Biochemist: The target is a leucine-rich repeat protein from Actinomycetes: MTAAPYGALTRLSVASNGIGPGGAAVLTAAAVDAGVEVLDLGRVRAAGVLSASDNRVDGEAADVIAAALSGGPHRLGHLVLSHTGIRSREALRLVAGAERAVTATRFSLGKGIATTVRRRLDALAGSLPMMPLVPDDVAAIRSVYRTRAV

The starting nanobody, numbered sequentially along its chain, is: QVQLQESGGGLVQAGGSLRLSCAASGRLSSNGAMGWFRQAPGKEREFVATVILALGVTVYADFVKGRFTLSRDNAKNMVYLQMNSLKPEDTAVYYCGAGLDMKFFGLPAGIDYWGQGTQVTVSS

This is the structural model for those sequences.
């Protein structure tokens, strides 16, 4: 099952919202259960200018996310976690989930991840097409964050 | 089109509680979201809590740390924010916001309708 059969929510970005690790875990698990195909917890271009806080994913959140990904077939093909504070230790927890998963997920983790860990995640996502990690409509939203007038 | 009206703001001492209400006229789509943002003087409007309707999940900003609870009454088309253990840094204008058919939540740019805001002031 690769796509929702009707107007279900398929792409969601909550980038740059200061969501803590517990919220990130709950949101990701709910998105997996709902058949979301792209979830973006990353950072918008204007975050620094707007003083927007990064979302955060720690080791406990990574474990919950890994469990959600290994809980059966799902539609989450892309998970953007750049600028969430994830490092190689947290990413290895995602590897553990991806190894048990029956559905591939491609991760955008940002910098600070060991090459071997990145290669393992990329290999486990290998059934997905070689496409941009962030769909064009989500990327456009992330690039057009405007300062509020007034 | 959706119209939003907040109520329940006021002055409260640190450690106190307030309950904010937001009445919505009109209908939100199943892909929409409804929630609360705040804006302190000199700062940008920031995310507090939202319910993402398609997911049935409520998401909170990290600074909430369990102190606030978002709930809703679908029959009355109402969203509530119960605010406990209030601190002086919670002082802000609180806005109800609604996004209709959204791929992008949590930032002001993703909100289609705003209320006029209700002032919350927490004194020490």
């Amino acid at each position: 099952m690769t796509a929702a059969p009707y107007g279900a929510l398929t792409r969601l970005s909550v980038a740059s919202n200061g969501i803590g690790p517990g919220g990130a875990a709950v949101l990701t698990a709910a998105a997996v259960d709902a058949g979301v195909e792209v979830l973006d917890l990353g950072r918008v271009r204007a975050a620094g200018v707007l003083s927007a806080s990064d979302n955060r994913v720690d080791g406990e959140a990574a474990d919950v996310i890994a469990a959600a990904l290994s809980g059966g077939p799902h539609r989450l093909g892309h998970l953007v976690l750049s600028h969430t504070g994830i490092r190689s230790r947290e990413a290895l927890r995602l590897v553990a989930g991806a190894e048990r998963a029956v559905t591939a997920t491609r991760f955008s983790l940002g910098k600070g991840i060991a090459t071997t860990v990145r290669r393992r995640l990329d290999a486990l996502a290998g059934s997905l097409p070689m496409m941009p990690l962030v769909p064009d409509d989500v990327a456009a939203i992330r690039s057009v964050y405007r300062t509020r007038a007034v | 089109q959706v119209q939003l009206q907040e109520s329940g703001g006021g002055l409260v001492q640190a450690g106190g509680s307030l309950r904010l209400s937001c009445a919505a006229s009109g209908r939100l789509s199943s892909n929409g979201a409804m929630g609360w943002f705040r804006q302190a003087p000199g700062k940008e409007r920031e995310f507090v809590a939202t319910v993402i309707l398609a997911l049935g999940v409520t998401v909170y900003a990290d600074f909430v740390k369990g102190r606030f609870t978002l709930s809703r009454d679908n029959a009355k088309n109402m969203v509530y924010l119960q605010m406990n253990s209030l601190k002086p840094e919670d002082t802000a204008v609180y806005y109800c916001g609604a996004g209709l058919d959204m791929k992008f939540f949590g930032l002001p740019a993703g909100i289609d309708y705003w209320g006029q805001g209700t002032q919350v002031t927490v004194s020490s």

Structural biologist: All structures and outcomes here are predictions rather than measurements, and real binding may differ.

Biochemist: The binder's Leu55, in CDR2, rests against target Leu9, Ala30 and Ala31. Would L55V help or hurt the interaction?

Structural biologist: It is predicted to hurt badly. The mutant has no reliable placement on the target. Valine is shorter and branches closer to the backbone, so it probably fits this nonpolar patch poorly.

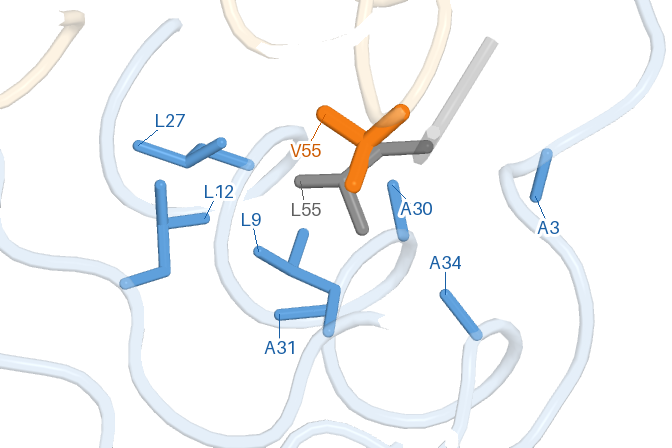
L55V near target Leu9, Ala30 and Ala31, with the old side chain gray, the new one orange and target residues blue. Dashes in these pictures mark polar contacts in a single prediction; the text goes by what most predictions agree on, which may be fewer bonds.

Biochemist: Ala109, in the binder's CDR3, makes no consistent contact. Is binding increased, decreased or unchanged with A109V?

Structural biologist: Essentially unchanged in the prediction. Valine finds no lasting partner either, which may be why the extra bulk matters little. The parent sequence keeps alanine.

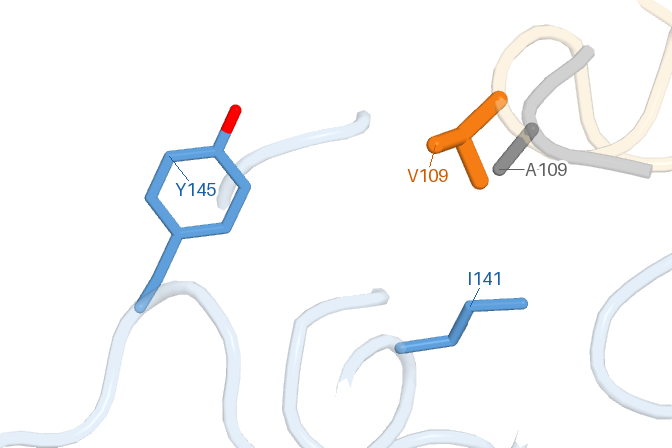
A109V with target Ile141 and Tyr145.

Biochemist: L55F puts a ring where the binder meets target Leu9, Ala30 and Ala31. Does that hurt or help?

Structural biologist: It hurts predicted binding. Phenylalanine keeps those partners and adds target Leu12, Leu27, Ala34 and Val36, but the binder shifts and its Ala54 leaves target Leu9. The ring seems to fit only by displacing its surroundings.

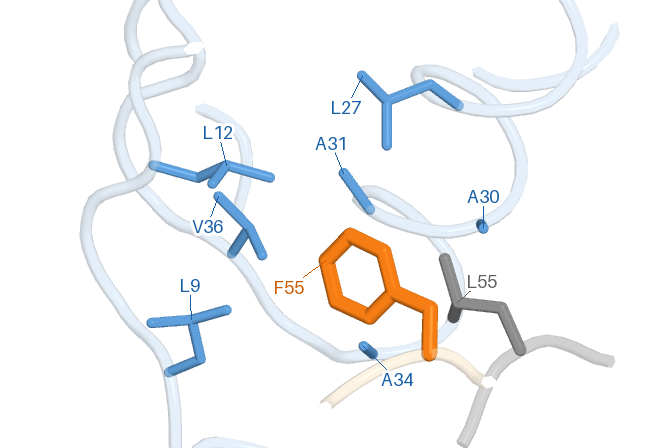
L55F among target Leu9, Leu12, Leu27, Ala30 and Ala31.

Biochemist: Binder Val59 lies against target Ile19 and Leu27, while binder Phe104 grazes target Ser13. How does V59Y with F104H compare with the parent sequence?

Structural biologist: Its predicted affinity falls far short. Tyr59 touches target Val14 and Ile19 and hydrogen-bonds to Asn17, but loses Leu27, while His104 holds no contact. Despite some gains elsewhere, binder Leu55 also loses target Ala31. Tyrosine may be too large here, though either change could be responsible.

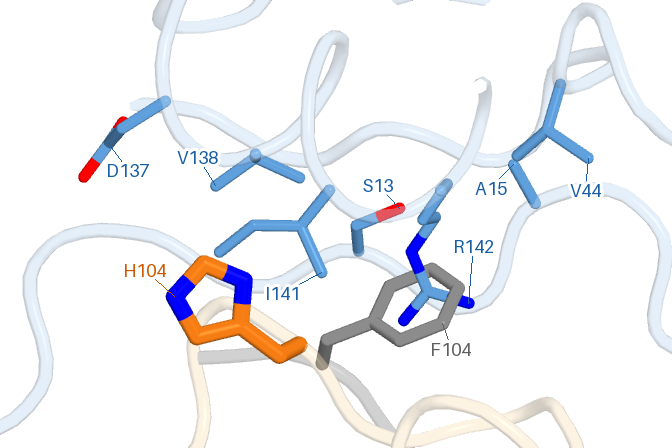
F104H near target Ser13, Asp137 and Ile141.

Biochemist: Binder Asn31 brushes target Ala8 and Leu9, and binder Leu55 sits on Leu9, Ala30 and Ala31. Would N31Y with L55Y hurt how it sticks?

Structural biologist: Yes, it's predicted to hurt severely, and no convincing complex emerges. Tyrosine at 55 would bring bulk and a hydroxyl into a greasy patch, but the change at 31 may contribute too.

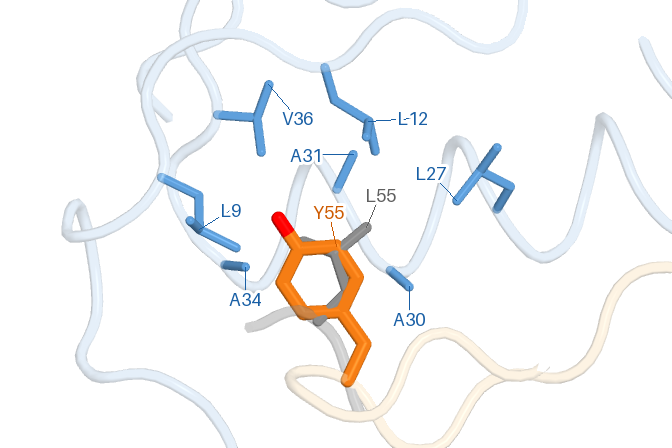
L55Y with target Leu9, Leu12, Ala30 and Ala31.

Biochemist: The binder's Gly106 only just reaches target Asn17. After G106D, does binding go down?

Structural biologist: Yes, computed binding goes down. Aspartate settles against Asn17, and the binder moves. CDR2 gains contacts with target Leu12 and Leu27, but framework residues Glu44 and Phe47 lose target Leu50 and Asn17, and binder Asp62 loses its backbone hydrogen bond to target Gly18. Making room for a side chain may pry the framework away.

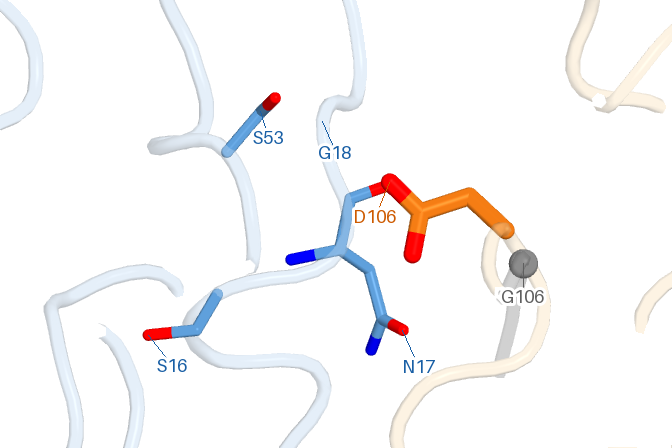
G106D beside target Ser16, Asn17 and Gly18.

Biochemist: Binder Met102 skims target Leu9 and Arg11, as binder Phe104 does Ser13. Would M102Y with F104A help or hurt?

Structural biologist: The pair is expected to hurt. Tyr102 leans on target Arg11, while Ala104 makes a backbone hydrogen bond with target Ser13 and touches Ile141. Binder Leu107 also gains a backbone hydrogen bond to target Asn17. These gains don't explain the decline.

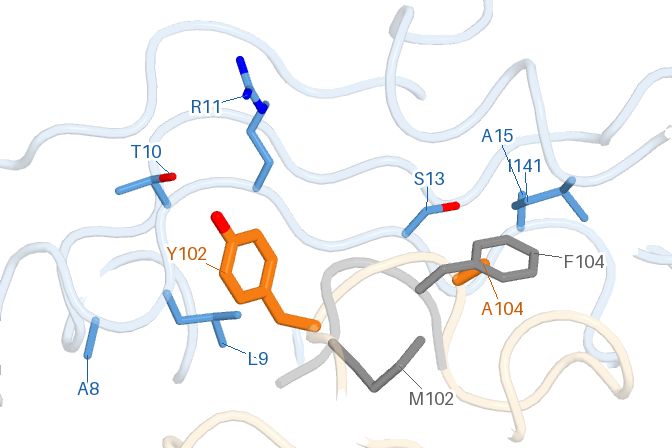
M102Y and F104A near target Arg11, Ser13 and Ile141.

Biochemist: Binder Val59 covers target Ile19 and Leu27, and binder Lys103 pairs its backbone with target Ser13. How would you classify V59G with K103Y?

Structural biologist: Predicted binding is sharply decreased, with no dependable bound arrangement. Glycine removes a hydrophobic side chain from the interface, a plausible cost, although I can't separate it from the tyrosine's effect.

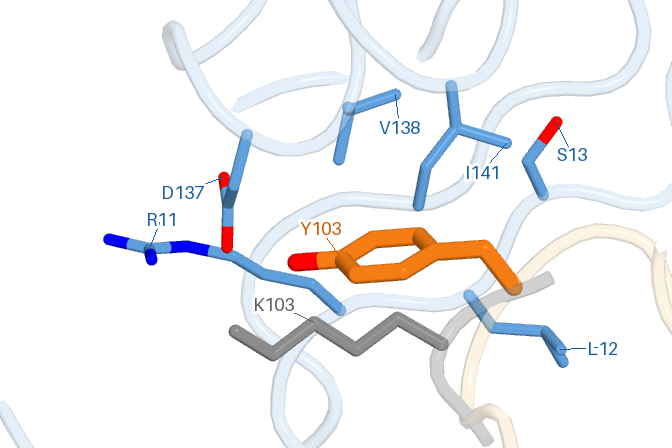
K103Y with target Arg11, Ser13 and Asp137.

Biochemist: F104G removes the binder's ring at a position that hardly meets target Ser13. Does it hurt or help?

Structural biologist: It helps predicted binding, and this mutant becomes the parent sequence. Gly104 lightly touches target Arg11, and binder Leu107 gains a backbone hydrogen bond to target Asn17. That bond also appears with M102Y and F104A, so it is no guarantee of improvement. Glycine's flexibility may let CDR3 settle more comfortably.

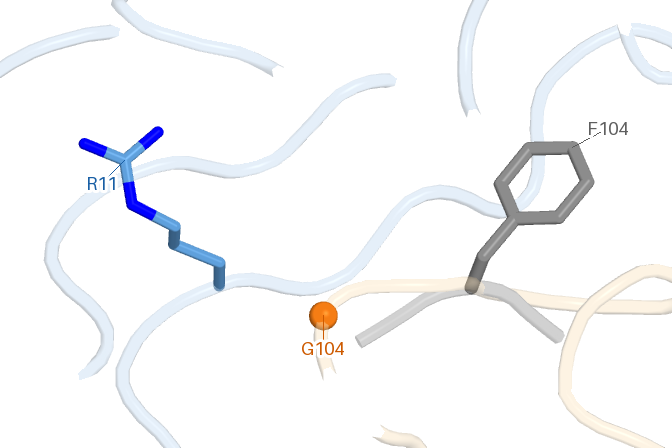
F104G beside target Arg11.

Biochemist: In this new parent sequence, Leu55 still contacts target Leu9, Ala30 and Ala31. Would L55V hurt here?

Structural biologist: Yes, the predicted loss is large, and again the binder finds no clear position. The improvement in CDR3 apparently cannot make up for losing leucine's reach.

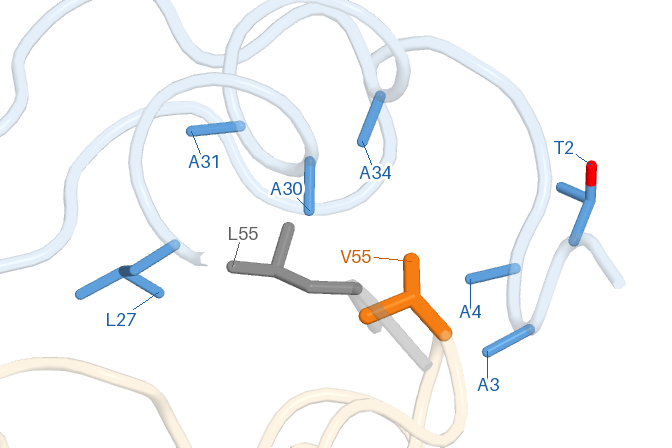
L55V near target Leu27, Ala30, Ala31 and Ala34.

Biochemist: Binder Leu53 grazes target Ala3 and Ala4, while Leu55 occupies that same nonpolar patch. Does binding drop after L53P with L55D?

Structural biologist: Yes, it drops steeply in the prediction, leaving no trustworthy complex. Burying aspartate's charge among nonpolar groups is costly, and proline could distort CDR2. Either might be enough.

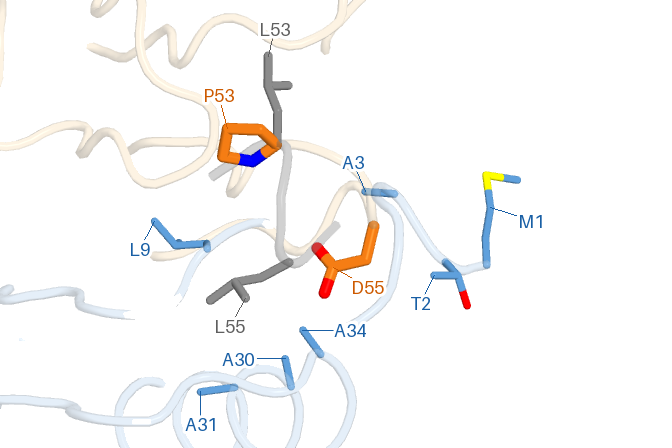
L53P and L55D with target Ala3, Leu9, Ala30 and Ala31.

Biochemist: Binder Ala54 and Leu55 share target Leu9, with Leu55 also reaching Ala30 and Ala31. Would A54V with L55I help or hurt?

Structural biologist: They are predicted to hurt greatly, with no settled binding mode. Both new residues are hydrophobic but branch right beside the backbone, which suggests that shape matters here as well as greasiness.

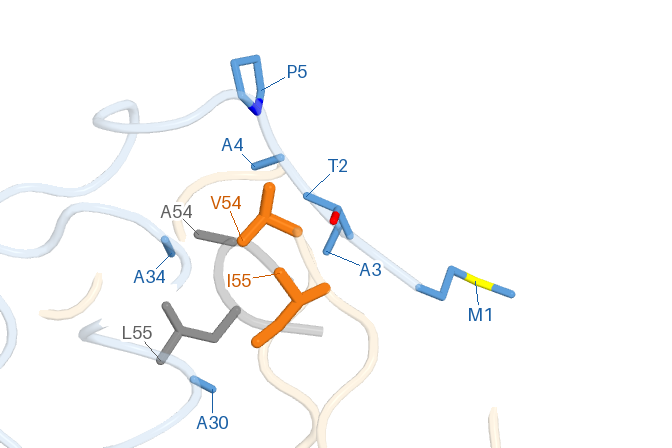
A54V and L55I near target Ala4, Pro5, Ala30 and Ala34.

Biochemist: Binder Leu53 has only a glancing contact with target Ala3 and Ala4, and binder Leu100 has no stable one. Is binding increased, decreased or unchanged by L53F with L100E?

Structural biologist: Increased, as modelled, so both changes join the parent sequence. Neither new residue consistently touches the target. Elsewhere, binder Met102 gains target Leu12, and binder Leu107 loses target Val14. The benefit may come indirectly through loop shape, but the contacts don't establish that or say which change matters.

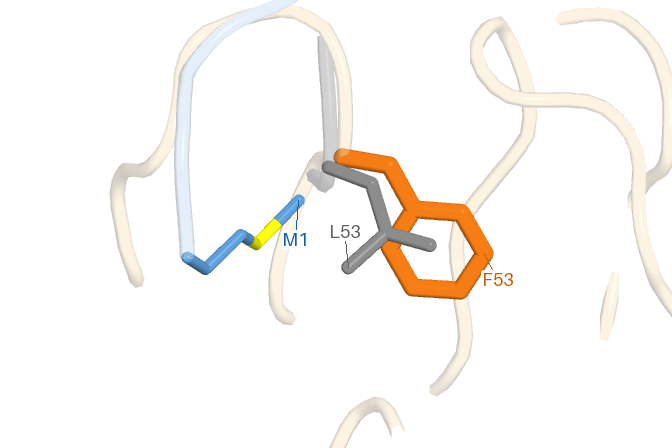
L53F with target Met1.

Biochemist: Binder Ser30 brushes target Ala4, and binder Val57 rests on target Ala30. Does S30W with V57H hurt or help?

Structural biologist: It hurts predicted binding heavily, and the binder cannot be placed with confidence. Histidine may be too large and polar against the helix carrying Ala30, though tryptophan's bulk could also interfere.

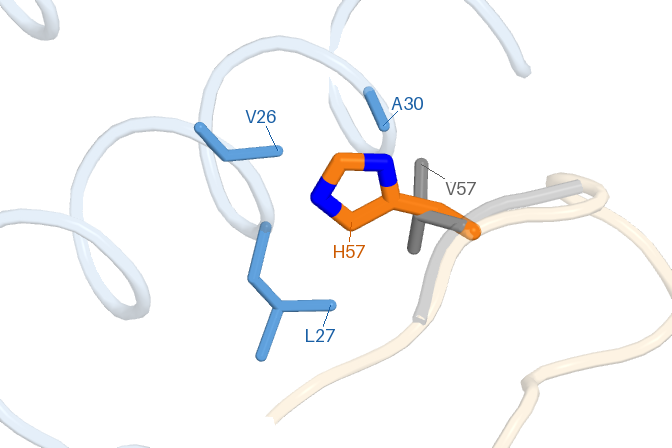
V57H beside target Val26, Leu27 and Ala30.

Biochemist: Binder Asn31 now hydrogen-bonds to the backbone of target Ala8 and touches Leu9, while binder Phe53 has no regular partner. How does N31H with F53I compare with the parent sequence?

Structural biologist: It falls far short in expected affinity. His31 touches target Ala8 but loses the hydrogen bond and Leu9, and Ile53 has no steady contact. Asparagine's amide may suit that backbone better, although an indirect effect from position 53 remains possible.

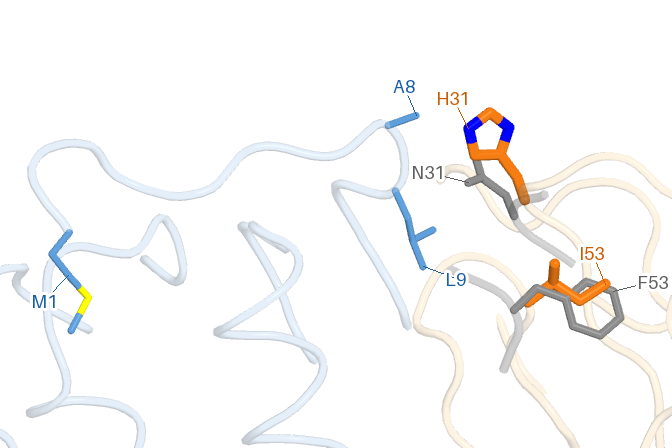
N31H and F53I with target Met1, Ala8 and Leu9.

Biochemist: Binder Leu55 and Val57 meet at target Ala30, with Leu55 also on Leu9 and Ala31. Would L55Y with V57T hurt?

Structural biologist: Yes, it should hurt a great deal, as no credible complex is predicted. Both changes bring hydroxyls to a nonpolar surface, and tyrosine probably crowds it too.

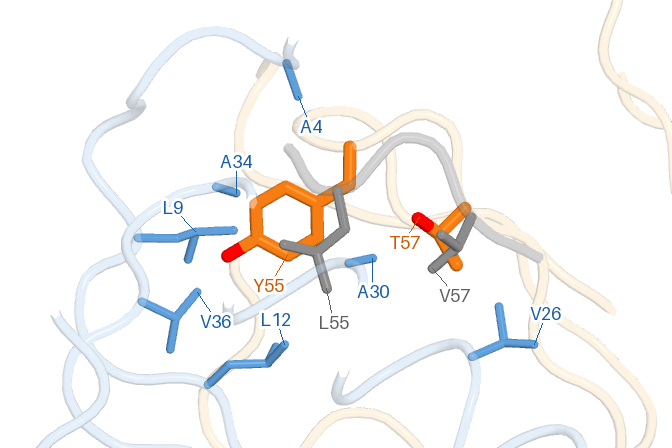
L55Y and V57T near target Leu9, Val26 and Ala30.

Biochemist: Binder Met102 lies against target Leu9 and Leu12 and pairs its backbone with Ser13, while binder Phe53 remains unengaged. After F53W with M102L, does binding go down?

Structural biologist: Yes, modelled binding goes down. Trp53 reaches target Met1, and the framework gains contacts with target Tyr145, but Leu102 retains only target Leu12. Methionine's flexible chain may fit along this strand better, though the two changes aren't separated.

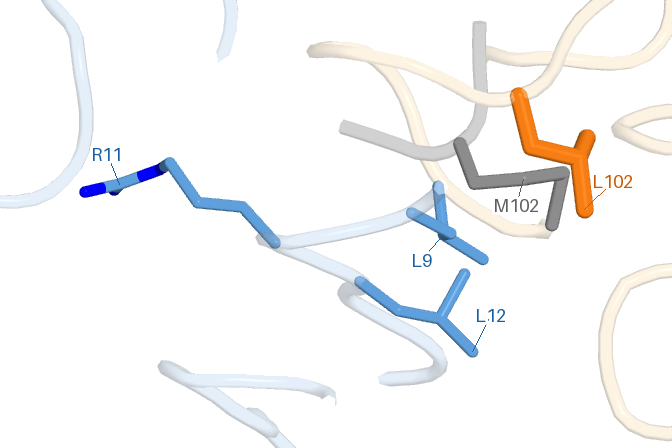
M102L beside target Leu9, Arg11 and Leu12.

Biochemist: Binder Ser30 skims target Ala4, and binder Leu55 sits against target Leu9, Ala30 and Ala31. Would S30L with L55Y help or hurt?

Structural biologist: Hurt, by a wide predicted margin, with no well-defined placement. Every mutant with Tyr55 fares this way, which casts suspicion on tyrosine, although it always comes with another change.

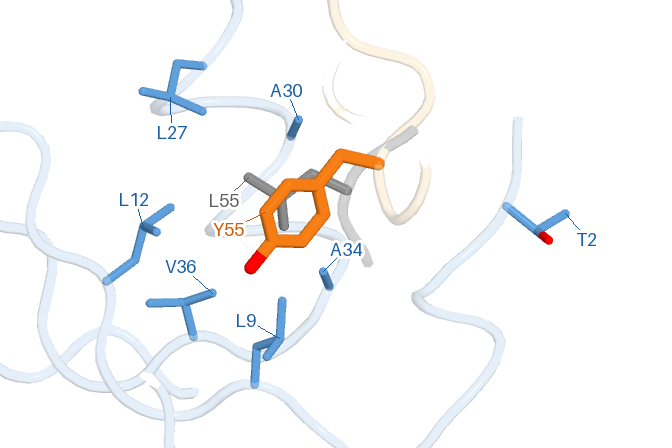
L55Y among target Leu9, Leu12, Leu27 and Ala30.

Biochemist: Which design comes out best overall?

Structural biologist: The one carrying L53F, L100E and F104G. It is predicted to bind far better than the start, with a confidently modelled interface.

Its sequence is: QVQLQESGGGLVQAGGSLRLSCAASGRLSSNGAMGWFRQAPGKEREFVATVIFALGVTVYADFVKGRFTLSRDNAKNMVYLQMNSLKPEDTAVYYCGAGEDMKGFGLPAGIDYWGQGTQVTVSS

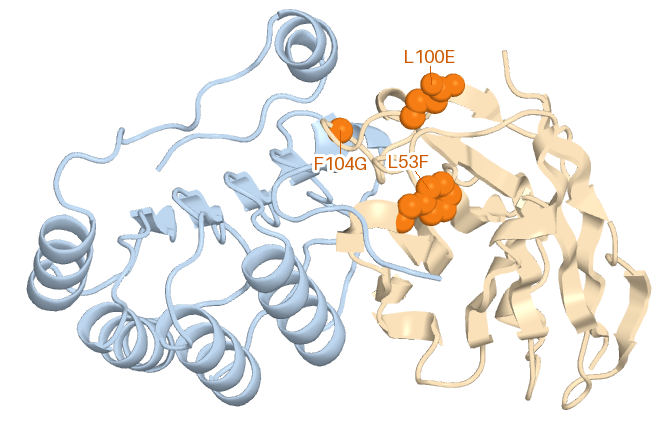
The whole final complex, with the target pale blue, the binder pale orange and the L53F, L100E and F104G changes as orange spheres.

Biochemist: What does this target want from a binder?

Structural biologist: The predictions favor modestly sized nonpolar side chains in CDR2. The clearest case is leucine at 55, against target Leu9, Ala30 and Ala31. Around it, binder Ile52 meets target Leu12, Ala54 meets target Leu9, Val57 meets target Ala30, and Val59 meets target Ile19 and Leu27.

In CDR3 they favor glycine at 104, with the backbones of binder Met102 and Phe105 hydrogen-bonding to target Ser13. Methionine at 102 and, in CDR1, asparagine at 31 look worth keeping, as do Phe53 and Glu100, though that evidence comes from paired changes. The framework contributes too, with Glu44 on target Leu50, Phe47 on target Asn17 and Ile19, and Asp62 pairing its backbone with target Gly18.

The predictions disfavor valine or phenylalanine at 55 and aspartate at 106. Less certainly, they argue against added bulk or polarity at 54, 55, 57 and 59. Extra contacts are a poor guide when they come at the expense of the existing fit.